# Minibinder design against an Acidobacteriota ATPase

The target is an ATPase from Acidobacteriota bacterium, possibly a single domain of it.

Target sequence: MIPCDVQRLAHELWDYAELKDKRILNDTHVNTVIDKFVIGQSTYYELLWEQLPARQRAALQALAHRGAAEIYSQTVREEFRLGPASSVQKALQSLDSQDILDRYRGEYFFLDPLLSCWIRTKAV

Starting binder: SSPAVRELKRLIKEDVGIDVEVKLAREGDRTRIEIRLTDLETGESEVLRFTAKSKKEVNRAGRAALASAEGISSTFAALFMLNVVALRRDFQ

Predicted structure:
């Protein structure tokens, strides 16, 4: 599992917003802060995770690992056991209503990109 | 009073040597937000300002403000981004 770092975080935030000031961010001290902060938030993320239905957890895993572009595709739905496309849409809409996800130009993204990082490092 | 922002401020100061100030002021149905970063070794300082009325708007407005800023170092840009995330988490 690739650790959460400042470059990945910038990609999660800046690419979906079409930000003009994309750059390579390479700062070891900031990466340490990110790692320590995510670890320190683990209890919060675990409590959030435990309250979600299995379908919503699976949708978040698919989004965190494969991104938004193909989340309705048969390939992604089979890989993450998401069910039919209508079930995926319902799960994403519910996550949006809970302020876990937001929608931009028809695609869903994490409002908290550190949750995405935490999901990617979580053992299933 | 803002647990995520407070913890992040501590970590940034300890590991990066940068002081973080976050100021919030209510303006009707919106909150005015100011995040100031100051490098304790060099004295270099930058400020990010925006308004928001919801968690989603904190993220959107903070990212838009950061995208519009010019001449900000990659270290400061990353730290602003982290503080927007933490602030959104604590925002009520």
């Amino acid at each position: 599992m690739i650790p959460c770092d400042v470059q990945r975080l910038a990609h999660e935030l800046w690419d979906y917003a079409e930000l003009k000031d994309k750059r390579i961010l390479n700062d070891t001290h900031v990466n340490t802060v990110i790692d320590k902060f995510v670890i320190g938030q683990s209890t919060y993320y675990e409590l959030l995770w435990e309250q979600l239905p299995a379908r919503q957890r699976a949708a978040l895993q698919a989004l965190a690992h494969r991104g938004a572009a193909e989340i309705y595709s048969q390939t992604v739905r089979e890989e993450f056991r998401l069910g039919p496309a209508s079930s995926v849409q319902k799960a994403l809409q519910s996550l949006d209503s809970q302020d876990i996800l937001d929608r931009y130009r028809g695609e869903y993204f994490f409002l908290d990109p550190l949750l995405s990082c935490w999901i990617r490092t979580k053992a299933v | 009073s803002s647990p995520a922002v407070r913890e992040l401020k501590r970590l940034i100061k300890e590991d990066v040597g940068i002081d973080v100030e976050v100021k919030l002021a209510r303006e009707g149905d919106r909150t005015r937000i100011e995040i100031r970063l100051t490098d304790l070794e060099t004295g270099e300082s930058e400020v990010l300002r925006f308004t928001a009325k919801s968690k989603k708007e904190v993220n959107r407005a903070g990212r838009a403000a950061l995208a519009s800023a010019e001449g900000i170092s990659s270290t400061f840009a990353a730290l602003f981004m982290l503080n927007v995330v933490a602030l959104r988490r604590d925002f009520q």

Every structure and binding effect described here is predicted by computation, not measured.

## The hydrophobic face of helices 1 and 3

In round 1, L82N is likely to be highly detrimental to binding relative to the parent, the best design so far. L82, on binder helix 3, rests against target L9 and I34, whereas the asparagine variant cannot be placed reliably on the target. A polar amide probably cannot stand in for leucine on this greasy surface. The mutation is dropped.

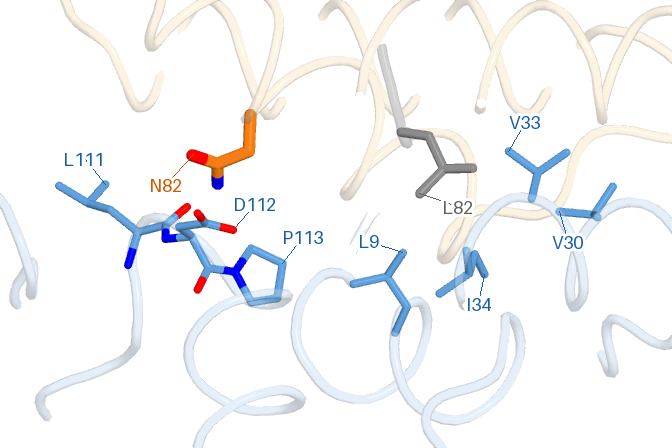
L82N overlaid on the parent's pose near target L9, V30, V33 and I34, with the old side chain gray, the new one orange and target residues blue. Only one of the repeated predictions is pictured each time, with dashes for its possible hydrogen bonds; the text goes by what most predictions agree on, which may be fewer bonds.

Adding L11A in round 2 should leave binding about the same. On binder helix 1, leucine reaches target V33, K36 and F37, while alanine keeps only V33. The binder moves a little, and its M81 and V84 find new contacts, which may offset the loss. The parent keeps L11.

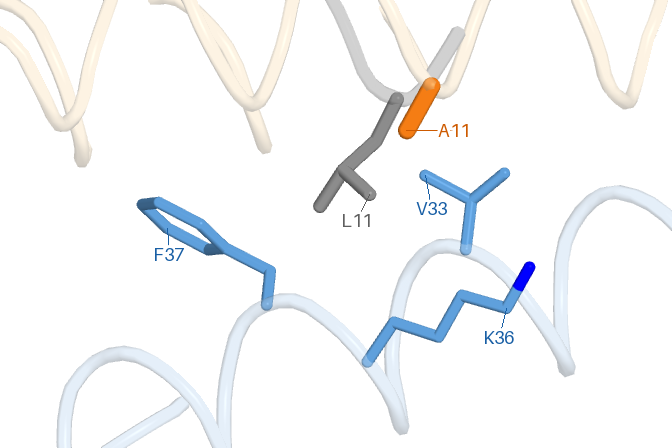
L11A beside target V33, K36 and F37.

Bearing A78R+R89M, the round 3 binder is predicted to bind more strongly, and it becomes the parent. Both positions lie on helix 3. A78 only grazes the target, but arginine lies along target V30 and hydrogen-bonds to N31. At position 89, methionine gives up arginine's hydrogen bond to target Q41, stays against Q41 and Y44, and adds F37 and Y45. A flexible nonpolar chain plausibly suits this aromatic cluster, though the two mutations share the credit and the binder also repositions.

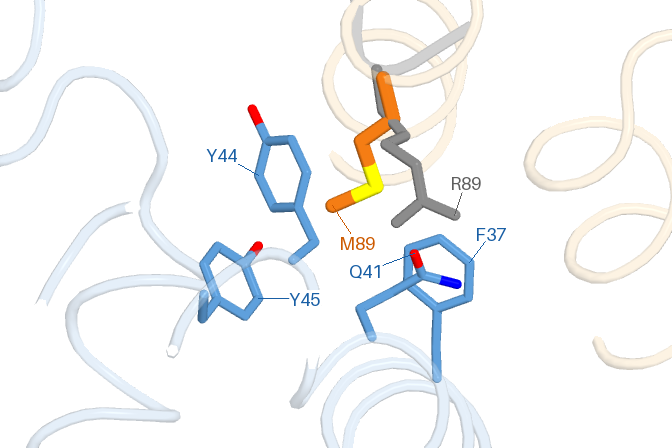
R89M among target F37, Q41, Y44 and Y45, with the old binder overlaid on the new pose.

## The surroundings of target V30

In round 4, G71D+A77M is likely to be detrimental to binding. Neither the loop glycine nor the helix 3 alanine has a lasting target contact in the parent. The aspartate brushes target L25 and the methionine meets V30, but the binder docks in a different way. Losing a flexible glycine or adding bulk could each disturb the original fit. Neither mutation is kept.

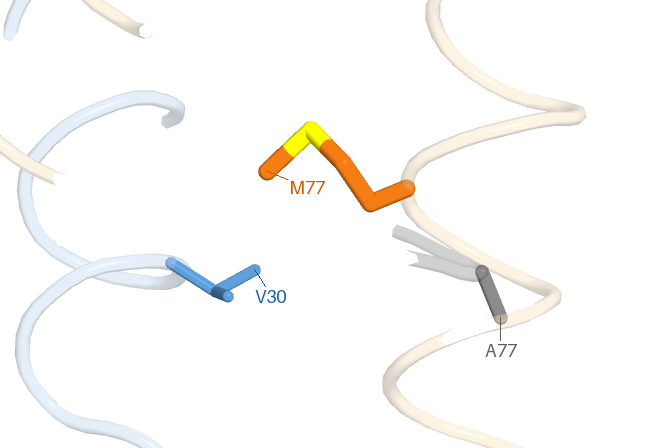
A77M near target V30, with the old binder overlaid on the new pose.

Adding R63Q+L79R in round 5 should make binding much weaker. In the parent, R63 on helix 2 leans on target F109, and L79 on helix 3 covers target V30. Neither replacement holds a contact, and the binder adopts another orientation. Putting a charge where leucine met valine is a plausible cause, but the loss of R63 may also contribute. The parent stands.

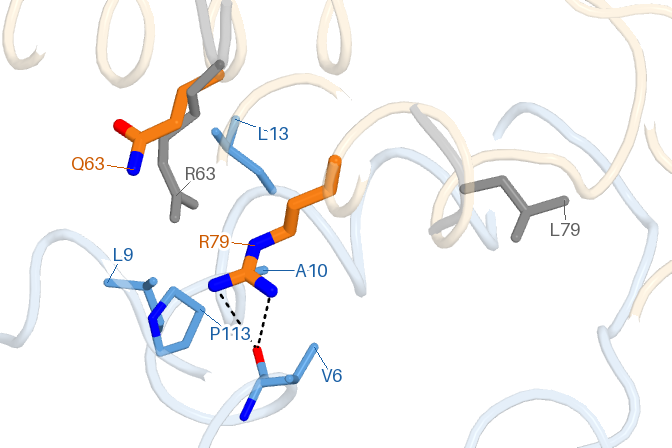
R63Q+L79R with target V6, L9, A10, L13 and P113, the old binder overlaid on the new pose.

## Strand 2, helix 2 and the target's acidic patch

With I35V, the round 6 binder is predicted to bind more tightly, and the mutation is carried forward. Neither side chain at this strand 2 position engages the target. Elsewhere, binder T75 regains a hydrogen bond to target D27 seen in the starting design. Removing a methyl group may adjust the binder's own packing, but the contacts do not show how.

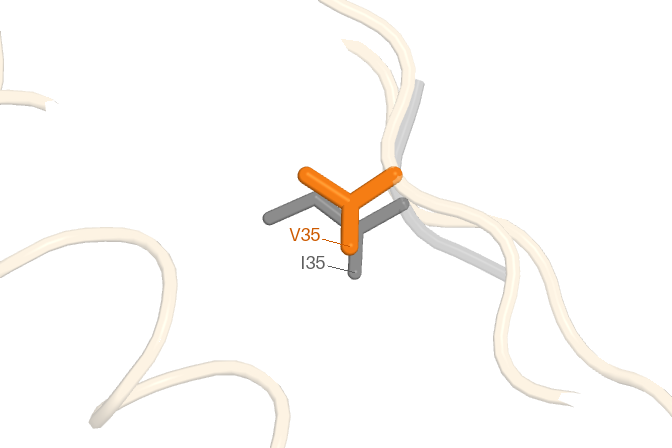
I35V, with no target residue close enough to draw.

In round 7, V58A is likely to be strongly detrimental to binding and is discarded. This helix 2 position also makes no lasting target contact, yet the binder shifts. Its R60 loses a salt bridge to target D99 and contact with L111, while its K56 pairs with target D96. Valine may be needed to brace helix 2 within the fold.

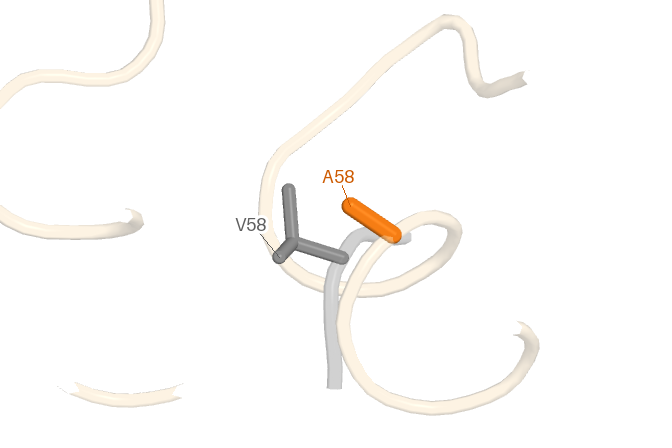
V58A with the old binder overlaid on the new pose and no target residue close enough to draw.

Adding R60K+A86S in round 8 should weaken binding greatly. Binder R60 forms salt bridges with target D96, D99 and D102 and lies against L111. Lysine retains the charge but none of these contacts, suggesting that arginine's broad guanidinium group matters. On helix 3, the more polar serine only skims target F37, where alanine sits snugly. Either loss could account for the result, and both mutations are dropped.

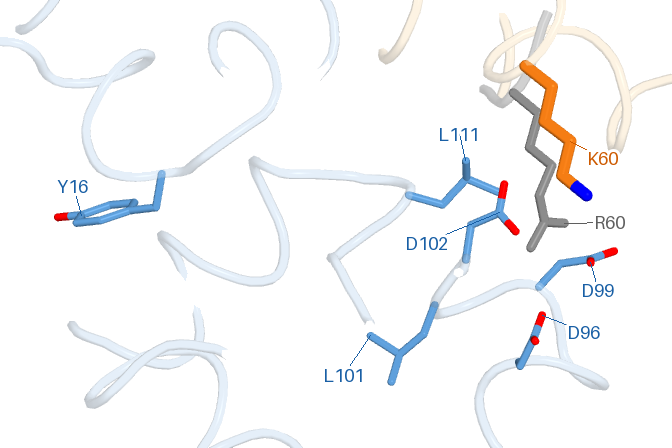
R60K near target D96, D99, D102 and L111.

Bearing A61S, the round 9 binder is expected to bind less strongly, so the parent is retained. Neither residue at this helix 2 site engages the target. Binder K56 again gains target D96 as R60 loses D99 and L111, and binder R78 loses its hydrogen bond to target N31. Serine is a poorer helix former than alanine, which may explain the displacement.

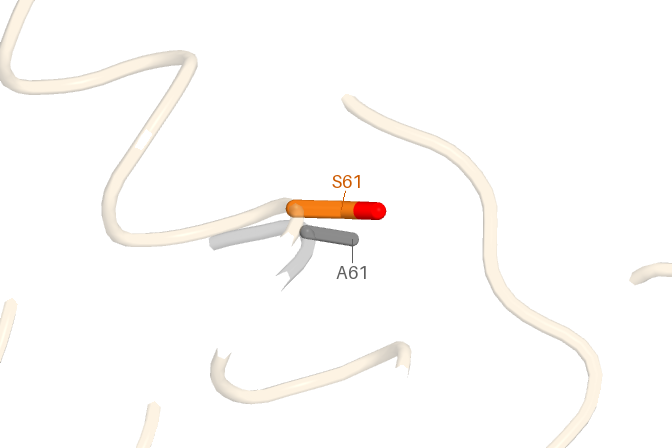
A61S with the old binder overlaid on the new pose and no target residue close enough to draw.

## Helix 1 and the target helix from H29 to F37

In round 10, D15N+S68E is likely to be unfavorable for binding. Binder D15 forms a salt bridge with target K36 and a backbone hydrogen bond to H29. Asparagine still touches target V33, but loses the H29 bond and offers K36 only an uncharged hydrogen bond. On helix 2, E68 comes just within reach of target K20, where serine had no partner. The lost charge pair is a reasonable suspect, though it is not tested alone. The pair is set aside.

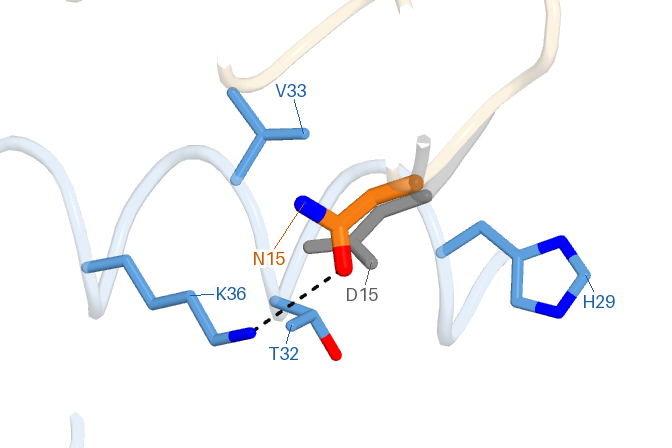
D15N beside target H29, T32, V33 and K36.

Adding L8P in round 11 should make binding far weaker, and it is not kept. Proline touches target F37 as leucine does, but the binder as a whole sits differently. Proline lacks the backbone amide hydrogen that a helix relies on, so it probably distorts helix 1.

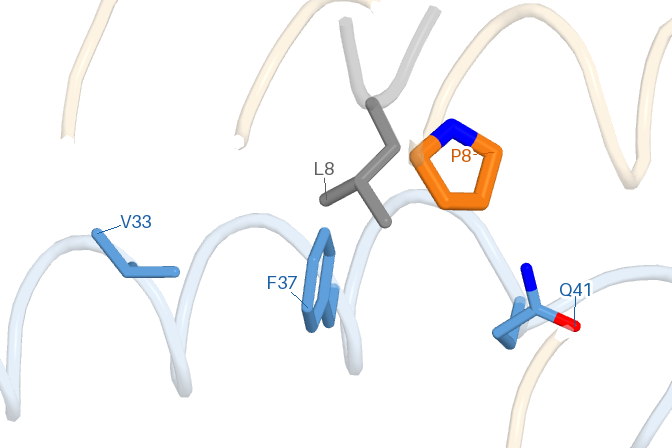
L8P near target V33, F37 and Q41.

With V16M+R60Q, the round 12 binder is predicted to bind less strongly. Methionine on helix 1 keeps valine's contacts with target H29 and V30 and adds V33, although binder L11 loses V33. Neutral glutamine forfeits all of R60's salt bridges and only just reaches target D102. That loss probably outweighs anything methionine offers, but the effects cannot be separated. The parent is unchanged.

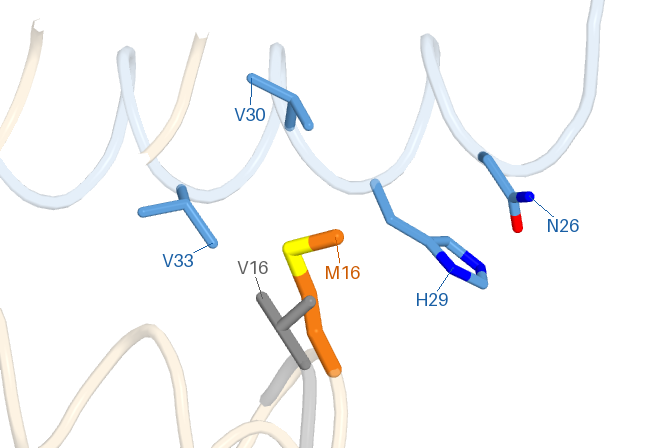
V16M among target N26, H29, V30 and V33.

In round 13, L8T+V85F is likely to be very detrimental to binding and is discarded. Threonine, shorter and more polar than leucine, makes only glancing contact with target F37. On helix 3, valine fits against target D112 and L114, whereas phenylalanine finds no stable partner, perhaps because its ring is too large. The binder shifts, and its A4 and D15 also lose contacts.

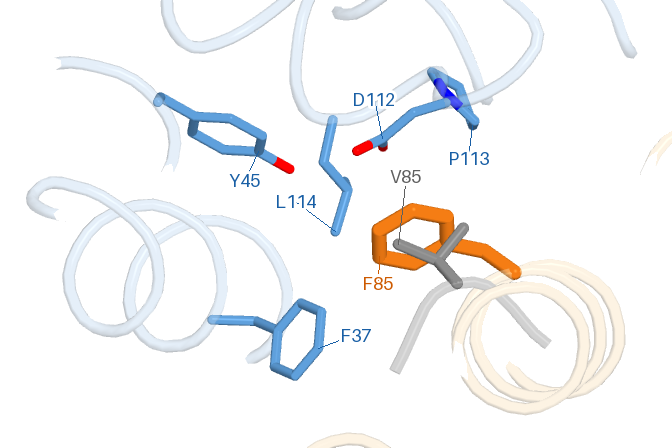
V85F with target F37, Y45, D112, P113 and L114.

## Positions 60 and 63 on helix 2

Adding R60F+R63M in round 14 should weaken binding. F60 leaves the target's aspartates for I2, P3 and V6, and M63 trades target F109 for A10. The binder moves, and its N59 loses target L111. The new hydrophobic contacts apparently do not repay the missing salt bridges, so both arginines stay.

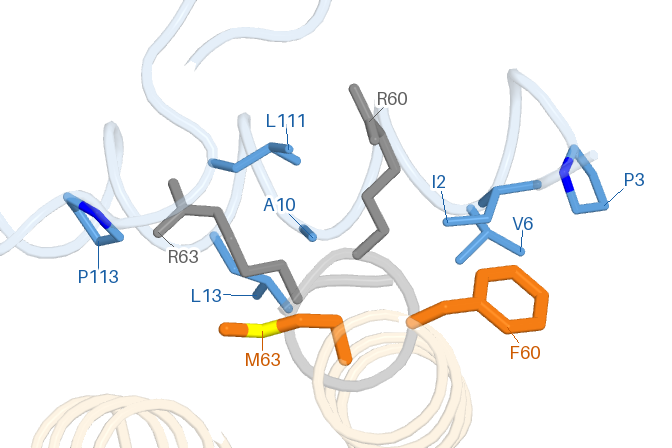
R60F+R63M near target I2, P3, V6, A10, L13 and L111.

Bearing R63E alone, the round 15 binder is predicted to bind less strongly. Glutamate loses target F109 and merely brushes Q7, while binder R60 lets go of target D99 and L111. Together with the glutamine and methionine variants, this suggests that arginine's long, positively charged side chain suits the site by F109. The mutation is dropped.

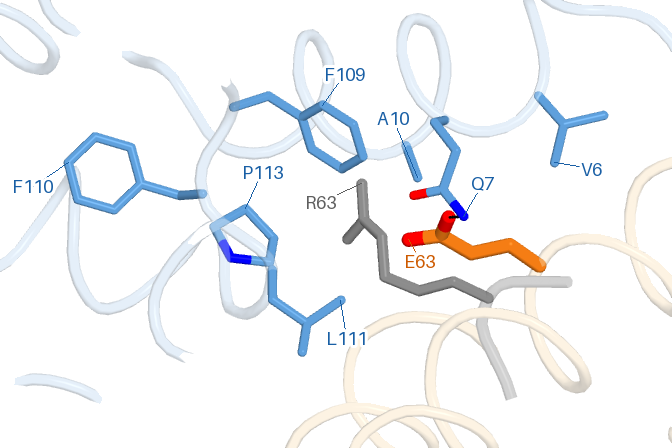
R63E near target V6, Q7, A10, F109 and L111.

## Helix 3 and its preceding loop

In round 16, M89F is likely to be severely detrimental to binding. Of methionine's target partners F37, Q41, Y44 and Y45, phenylalanine keeps only Y44, and binder A86 loses target F37 as the binder shifts. Hydrophobicity alone seems insufficient here, since a rigid ring cannot bend between the aromatic residues as methionine can. M89 stays.

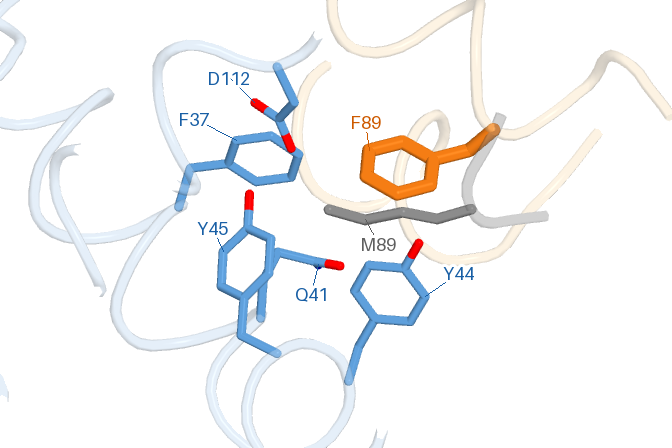
M89F with target F37, Q41, Y44 and Y45.

Adding S73P+R78E in round 17 should make binding weaker. Loop position 73 has no lasting target contact with either residue. In the parent, R78 forms a salt bridge with target D27 and a hydrogen bond to N31. Glutamate loses both but keeps V30, adds V6 and I24, and hydrogen-bonds to the target backbone from L25 to D27. Helix 1 also loses contacts as the binder moves. Charge reversal beside D27 may be responsible, or proline may strain the loop. Neither is kept.

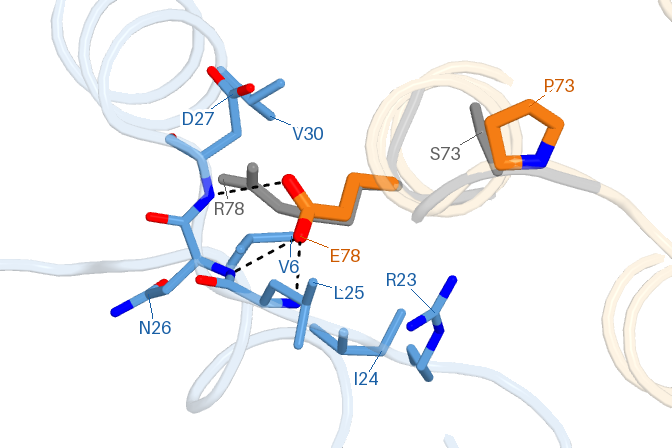
S73P+R78E near target I24, L25, N26, D27 and V30, with the old binder overlaid on the new pose.

With A86H, the round 18 binder is expected to bind far less strongly, and the parent stands. Histidine still touches target F37, but the binder is displaced and its M89 loses that same ring. The space probably favors a side chain both small and nonpolar, which also fits the earlier serine variant.

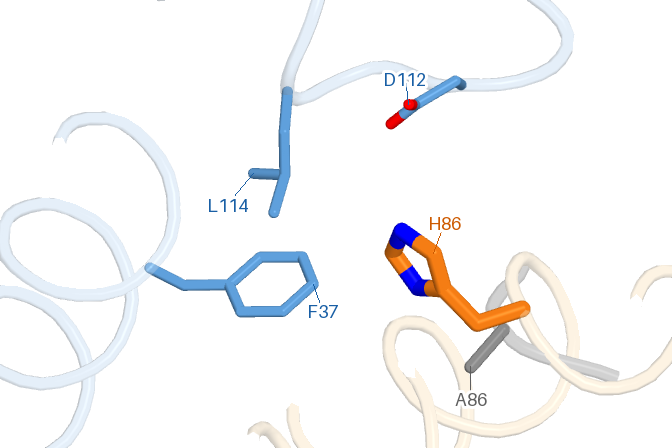
A86H beside target F37, D112 and L114.

## What the target wants from a binder

The best design is the round 6 binder, carrying I35V+A78R+R89M. Its interface is modelled with confidence, and it is predicted to bind far better than the starting design.

Final binder: SSPAVRELKRLIKEDVGIDVEVKLAREGDRTRIEVRLTDLETGESEVLRFTAKSKKEVNRAGRAALASAEGISSTFARLFMLNVVALRMDFQ

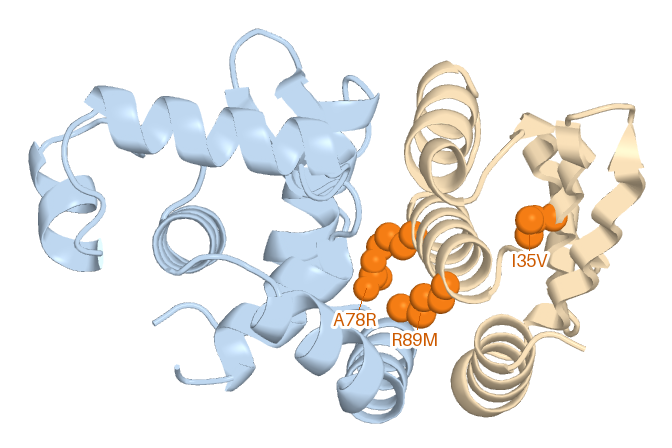
The final complex, with the target pale blue, the binder pale orange and side chains that differ from the start as orange spheres.

The predictions favor a closely fitted nonpolar face built on helix 3. Binder L79 covers target V30, L82 meets I34 and L114, and the compact V85 sits by D112 and L114. Around target F37, they favor leucine at binder position 8, alanine at 86 and a flexible methionine at 89 that also reaches Q41, Y44 and Y45. Binder L11 is more forgiving and tolerates alanine.

Around that face, the predictions favor complementary charges: binder R60 for target D96, D99 and D102, R78 for D27 and N31, and D15 for K36, with R63 resting on F109. The evidence for positions 15, 60, 78, 79 and 85 comes from paired mutations, so their individual contributions are less certain.

The predictions disfavor polar residues on the nonpolar face, rings at binder positions 85, 86 and 89, proline in helix 1, and replacing the interface arginines. Binder K56 pairs with target D96 in many weaker variants, so a new contact is not by itself a sign of progress. Positions away from the target matter too, with valine favored at 35 and 58 and alanine at 61, probably because they hold the binding helices in place.